Client: Which surface of the target, a DUF86 domain-containing protein from Bacteroidota, does this 76-residue minibinder cover?

Target: MPPKEVLKYILDIESLIKELENVISLHAGDYTKFSSNFMAVRTVERDLEIIGEAVRKLKEIDPHLKISGYKQIIGLRNMIVHAYDSIDPTTLWRILLKDIPVLKEEIKEIKK

Starting binder: MSKLSKKERKKIIKKQFEKASKVFDKLEKKFRKFKEDTDDDDDDDDDFLKFYKENSKDFKKYMKESKKFRKLVKEQ

Backbone model:
């Protein structure tokens, strides 16, 4: 069972992942509907950054936690935004579809 | 009106999304190795800038493929 401090961040990440899954569900998994909804894009953008900060805090507490790449993925997304001065919904969509499911399983294993 | 079926358009769009995603995957793997080789896990802006400059061709390729995907979605 993880320490109390770690569990707090784990539960925060789980809550944010559920919100992200709800955003996907509300748009029927349709990129066109997602990317054209300014509020949905902003919500996802914010949630991914908050998850990134929570992962950073977890790694500070216990560097051996099995969270294998999420911070690097968010870092790459931030580099793209900085370099091209634009939000790229394609990157957000990729993270939602390919990276969030991996993080969800990693968090589930830590919570045990 | 599009002359391609809705199913054919979805297949083309999905294929382009996967093409962009493969470039991002390549960048992600390179960035993981870059961070491992520096033995530095902090969010130093200098590290990000160095990585970007060393891999600028792949970043440009990603943005090109992403733009193609976004255009296909918008037009279809």
């Amino acid at each position: 069972m993880p320490p109390k401090e770690v569990l707090k961040y784990i539960l925060d990440i789980e809550s944010l992942i559920k919100e992200l899954e709800n955003v996907i569900s509300l748009h029927a998994g349709d990129y066109t509907k997602f990317s054209s909804n300014f509020m949905a894009v902003r919500t996802v953008e914010r949630d991914l950054e908050i998850i990134g900060e929570a992962v950073r805090k977890l790694k500070e507490i216990d560097p051996h936690l099995k969270i294998s790449g999420y911070k690097q993925i968010i870092g790459l997304r931030n580099m793209i935004v900085h370099a091209y001065d634009s939000i790229d919904p394609t990157t957000l969509w990729r993270i939602l579809l390919k990276d969030i499911p991996v993080l969800k399983e990693e968090i589930k294993e830590i919570k045990k | 009106m599009s002359k391609l079926s809705k199913k054919e358009r979805k297949k083309i769009i999905k294929k382009q999304f996967e093409k962009a995603s493969k470039v991002f995957d390549k960048l992600e793997k390179k960035f993981r190795k870059f961070k491992e080789d520096t033995d530095d896990d902090d969010d130093d802006d200098d590290d990000f800038l160095k990585f970007y400059k060393e891999n600028s061709k792949d970043f440009k390729k990603y943005m090109k493929e992403s733009k193609k995907f976004r255009k296909l979605v918008k037009e279809q």

Consultant: Its two helices cover a mostly helical face, with the target's greasy I73, L76, M79 and I80 bordered by charged D88, R94 and K98. All structures and binding changes here are computed by a model, not measured.

Client: The first trial is F51Y. Binder F51 rests on target L76 and M79. Would it hurt binding?

Consultant: No, likely no real effect. Tyrosine keeps L76 but loses M79, so the shared ring may suffice. The starting design remains the running best, which changes only when a variant beats it.

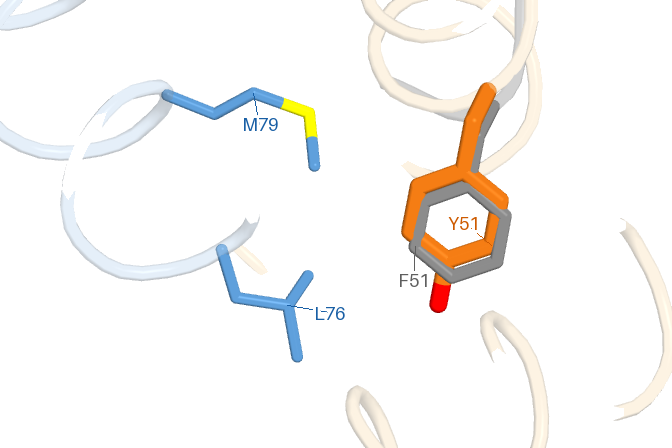
F51Y beside target L76 and M79, with the old side chain gray, the new one orange and target residues blue. In every panel, a dashed line is a polar contact in that particular model; the text counts only contacts that most of the models share.

Client: Binder Y52 touches target A83 and hydrogen-bonds to Y84. How does Y52K fare against the running best?

Consultant: Far worse, with no reliable placement predicted. A flexible, charged lysine may suit this uncharged patch poorly.

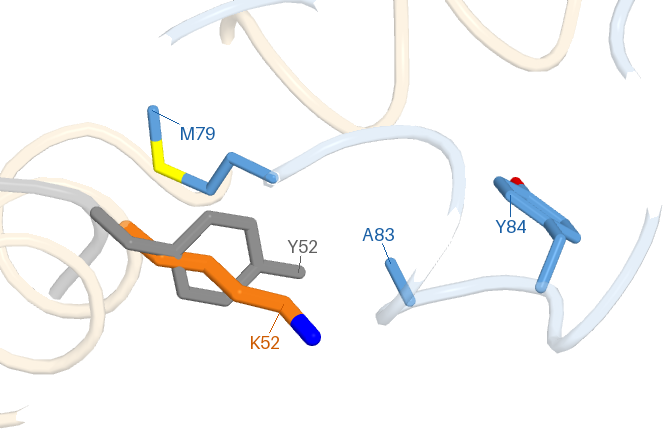
Y52K near target M79, A83 and Y84.

Client: Binder Y62 lies against target I80 and hydrogen-bonds to D88 and T91. True or false: Y62L weakens binding.

Consultant: True, it's predicted to bind less well. Leucine keeps I80, but those hydrogen bonds go, as does binder S66's bond to target T90. The missing hydroxyl probably matters.

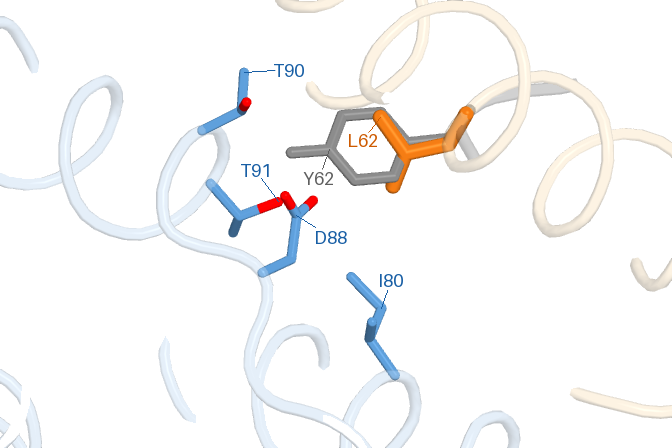
Y62L with target I80, D88, T90 and T91.

Client: Binder F24 nestles among target I73, L76, I80, T91 and R94. Would F24Y be worth keeping?

Consultant: No, predicted binding declines sharply, and the model cannot settle on a pose. This largely greasy pocket may lack room or a partner for a hydroxyl.

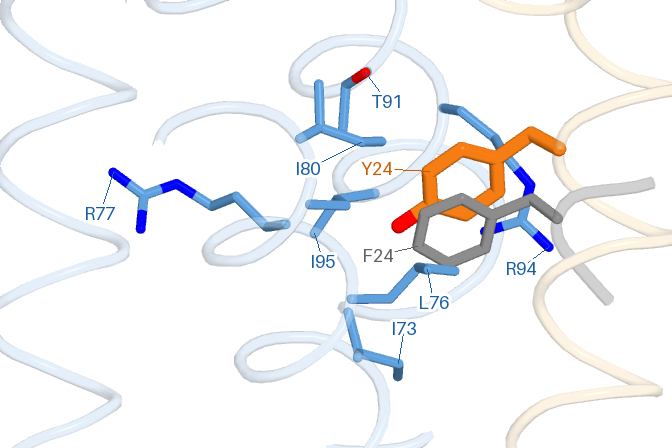
F24Y among target I73, L76, I80, T91 and R94.

Client: Take F24P, F31Y and R32T together. Binder F24 fills that pocket, F31 meets target Q72, L76 and M79, and R32 meets Q72. Should I worry about binding?

Consultant: Yes, it's predicted to worsen greatly, with no dependable pose. Proline could disrupt the first helix and empty the pocket, but no mutation can be singled out.

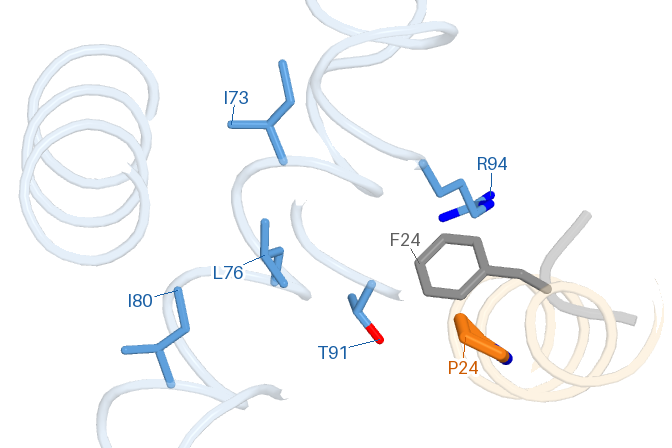
F24P amid target I73, L76, I80, T91 and R94.

Client: Binder E28 sits against target I73 and L76. Would E28L hurt how the binder sticks?

Consultant: No, it should help, actually, and it becomes the running best. Leucine keeps both contacts and adds Q72, plausibly suiting those greasy neighbors better than a charge does. Elsewhere, binder R32 gains a hydrogen bond to target G69's backbone, while binder Y62 loses its bond to D88.

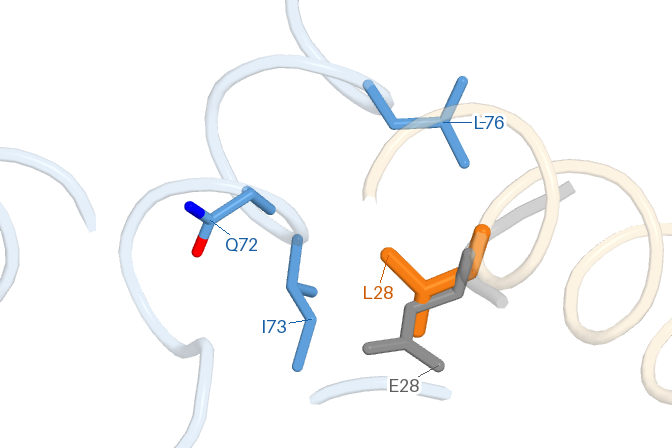
E28L against target Q72, I73 and L76.

Client: How do Y52P, L72Y and V73S fare together? Binder Y52 now touches just target A83, L72 has no steady contact, and V73 meets target Y31 and T32.

Consultant: Better, in the prediction, so all three join E28L in the running best. Binder P52 only grazes target M79 and A83, Y72 makes no lasting contact, and S73 keeps Y31 while forming a backbone hydrogen bond with T32. That bond may help, but the credit can't be divided. Position 52 apparently can do without a ring.

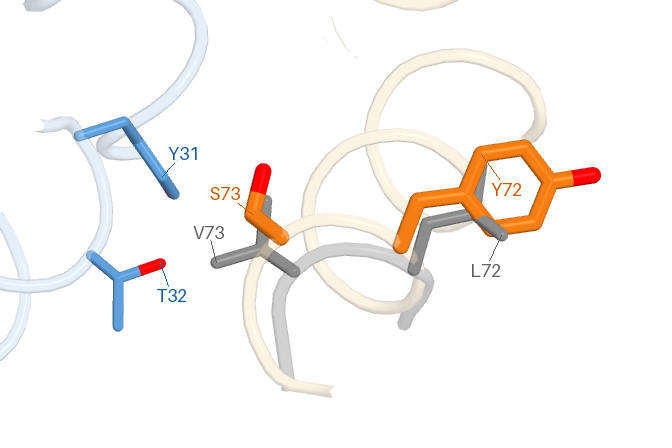
V73S and L72Y, with target Y31 and T32.

Client: Consider F24M, R32L and R70K. Binder F24 fills its pocket, R32 contacts target G69 and Q72, and R70 touches Y31 and salt-bridges D88. True or false: binding falls below the running best.

Consultant: True, it's predicted to fall far below, with no trustworthy pose. Losing the ring or either arginine's hydrogen-bonding head could be responsible.

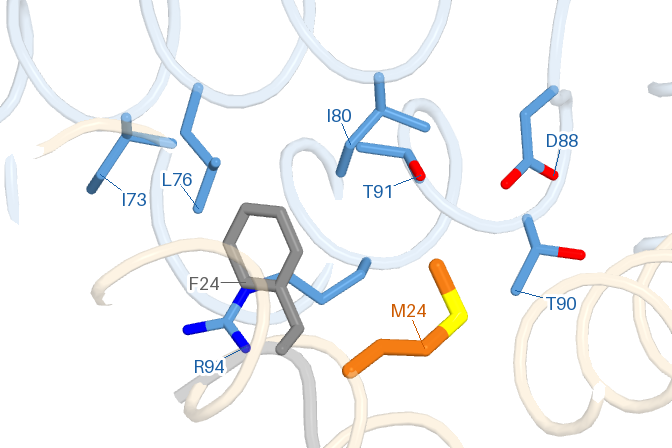
F24M laid onto the earlier design's pose, near target I73, L76, I80 and R94.

Client: Would E18M, F24Y and Y62F be worth adopting? Binder E18 salt-bridges target K98, F24 occupies the pocket, and Y62 touches I80 and bonds to T91.

Consultant: No, predicted binding drops steeply. Binder M18 scarcely reaches K98, Y24 loses I73, and F62 keeps I80 without the T91 bond. F24Y was costly alone, so it may explain much of this, though the lost polar contacts could contribute.

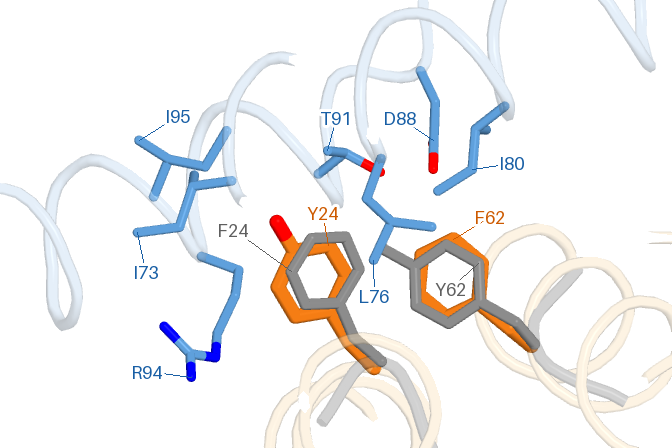
F24Y and Y62F, with target I73, L76, I80, D88 and T91.

Client: Binder M63 leans on target Y84. I'm worried M63F might wreck binding. Should I be?

Consultant: Yes, it's expected to be much worse. The ring meets target A83 and D85 instead, while binder S21 loses R94 and K98, and F24 loses I73. The rigid bulk may nudge the whole binder out of place.

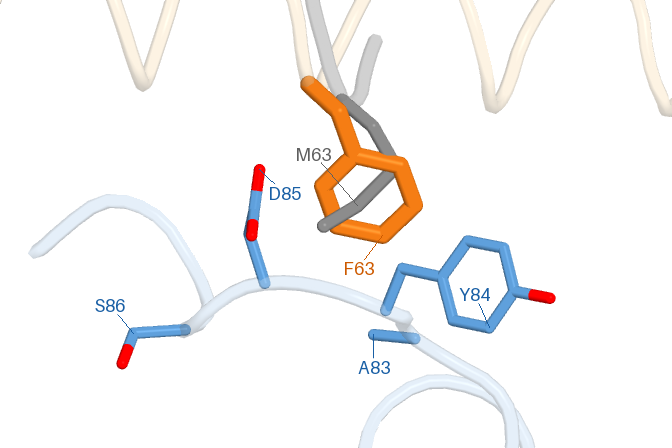
M63F near target A83, Y84 and D85, with the old binder laid onto the new pose.

Client: Would D25S, P52S and S66H hurt? Binder D25 salt-bridges target R94, P52 grazes M79 and A83, and S66 hydrogen-bonds to D88 and T90.

Consultant: Yes, they're predicted to hurt badly, leaving the pose uncertain. Serine cannot keep the salt bridge, and histidine may crowd a site suited to something small, but their effects aren't separable.

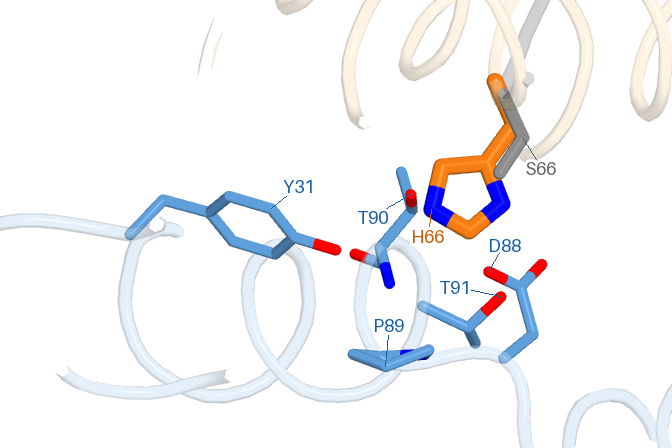
S66H laid onto the earlier design's pose, near target D88, P89 and T90.

Client: How do F48W, S66D and R70K fare? Binder F48 lies on target N78, M79 and H82, while S66 and R70 both engage D88.

Consultant: Far worse, with no convincing complex predicted. Aspartate could repel target D88, although the bulkier tryptophan or the lysine might also be at fault.

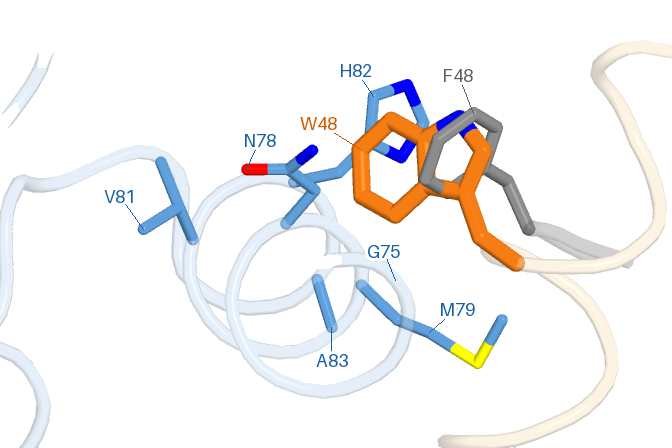
F48W laid onto the earlier design's pose, near target N78, M79 and H82.

Client: True or false: F48E alone, at that same contact with target N78, M79 and H82, weakens binding.

Consultant: True, predicted binding is much weaker, and no firm pose emerges. Glutamate probably cannot replace the broad nonpolar face covering M79.

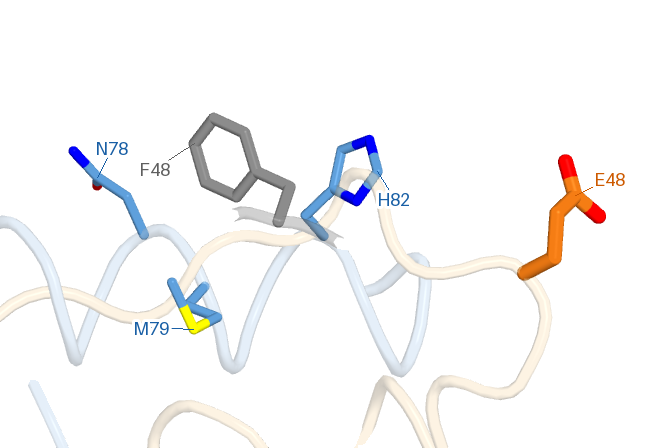
F48E laid onto the earlier design's pose, beside target N78, M79 and H82.

Client: Binder R32 touches target G69 and Q72 and bonds to G69's backbone. Would R32S be worth keeping?

Consultant: No, predicted binding declines heavily, and the placement becomes unreliable. Serine is presumably too short to reach that loop.

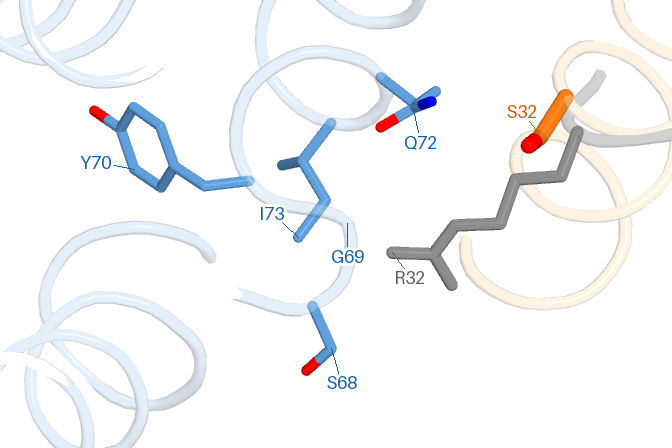
R32S laid onto the earlier design's pose, near target G69 and Q72.

Client: Should F17Q, M63Y and S73N worry me? Binder F17 rests on target W93, R94 and L97, M63 on Y84, and S73 on Y31 and T32.

Consultant: Yes, binding is predicted to suffer greatly, with no clear pose. Glutamine gives up a greasy ring and tyrosine echoes M63F's bulk, but neither can be blamed alone.

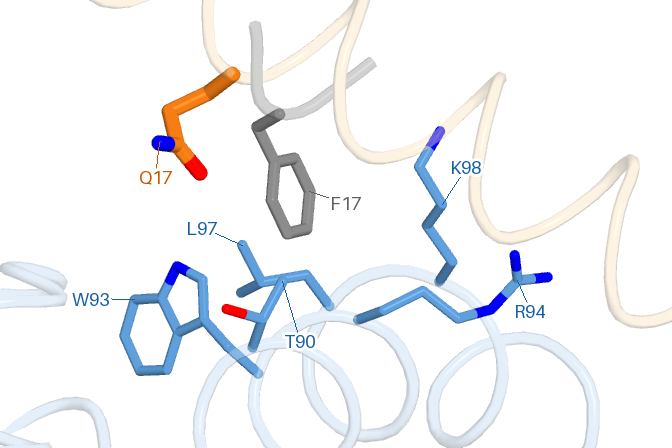
F17Q laid onto the earlier design's pose, near target W93, R94 and L97.

Client: Would R32A hurt, replacing the binder arginine that meets target G69 and Q72?

Consultant: Yes, it's predicted to hurt severely, again without a reliable pose. Alanine favors helices yet fares poorly like serine, suggesting that arginine's reach and hydrogen bonding are what count.

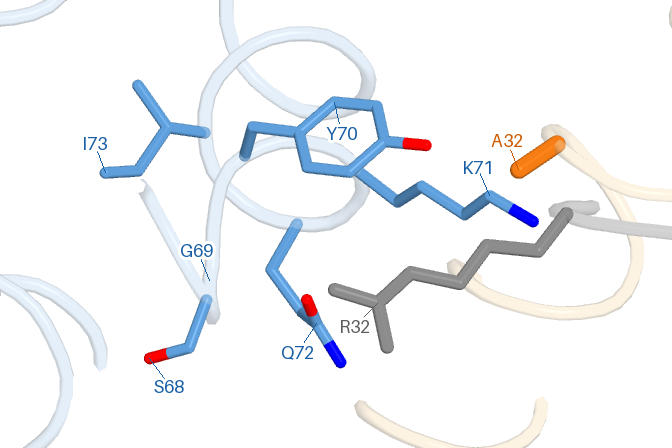
R32A near target G69 and Q72.

Client: Which design is best overall?

Consultant: The one carrying E28L, Y52P, L72Y and V73S. It is predicted to bind far better than the start, with a confidently modelled interface.

Final binder: MSKLSKKERKKIIKKQFEKASKVFDKLLKKFRKFKEDTDDDDDDDDDFLKFPKENSKDFKKYMKESKKFRKYSKEQ

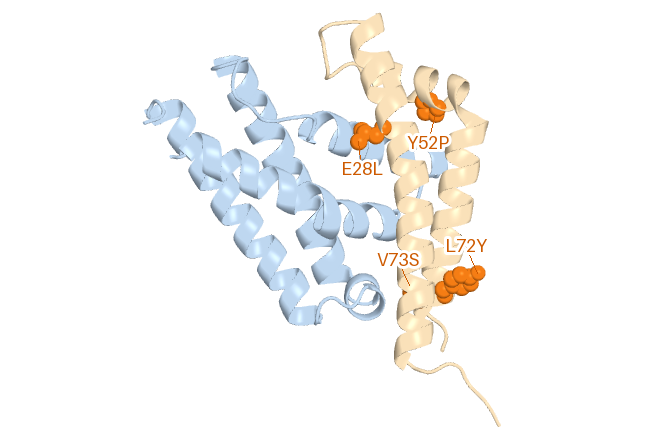
The whole final complex, with the target pale blue, the binder pale orange and side chains that differ from the start as orange spheres.

Client: What does this target want from a binder?

Consultant: The predictions favor a nonpolar center over target I73, L76, M79 and I80, supplied by binder F24, L28 and F48, with either phenylalanine or tyrosine at 51. Around it, they favor arginine at binder 32 reaching target G69, tyrosine at 62 bonding to T91, and flexible methionine at 63 against Y84.

Binder F17, F31, S66, R70, S73 and the salt-bridging E18 and D25 also make contacts, but were changed only in groups, so their individual worth is uncertain. On the binder, the predictions argue against tyrosine at 24, glutamate at 28 or 48, a short side chain at 32, lysine at 52, leucine at 62 and a ring at 63.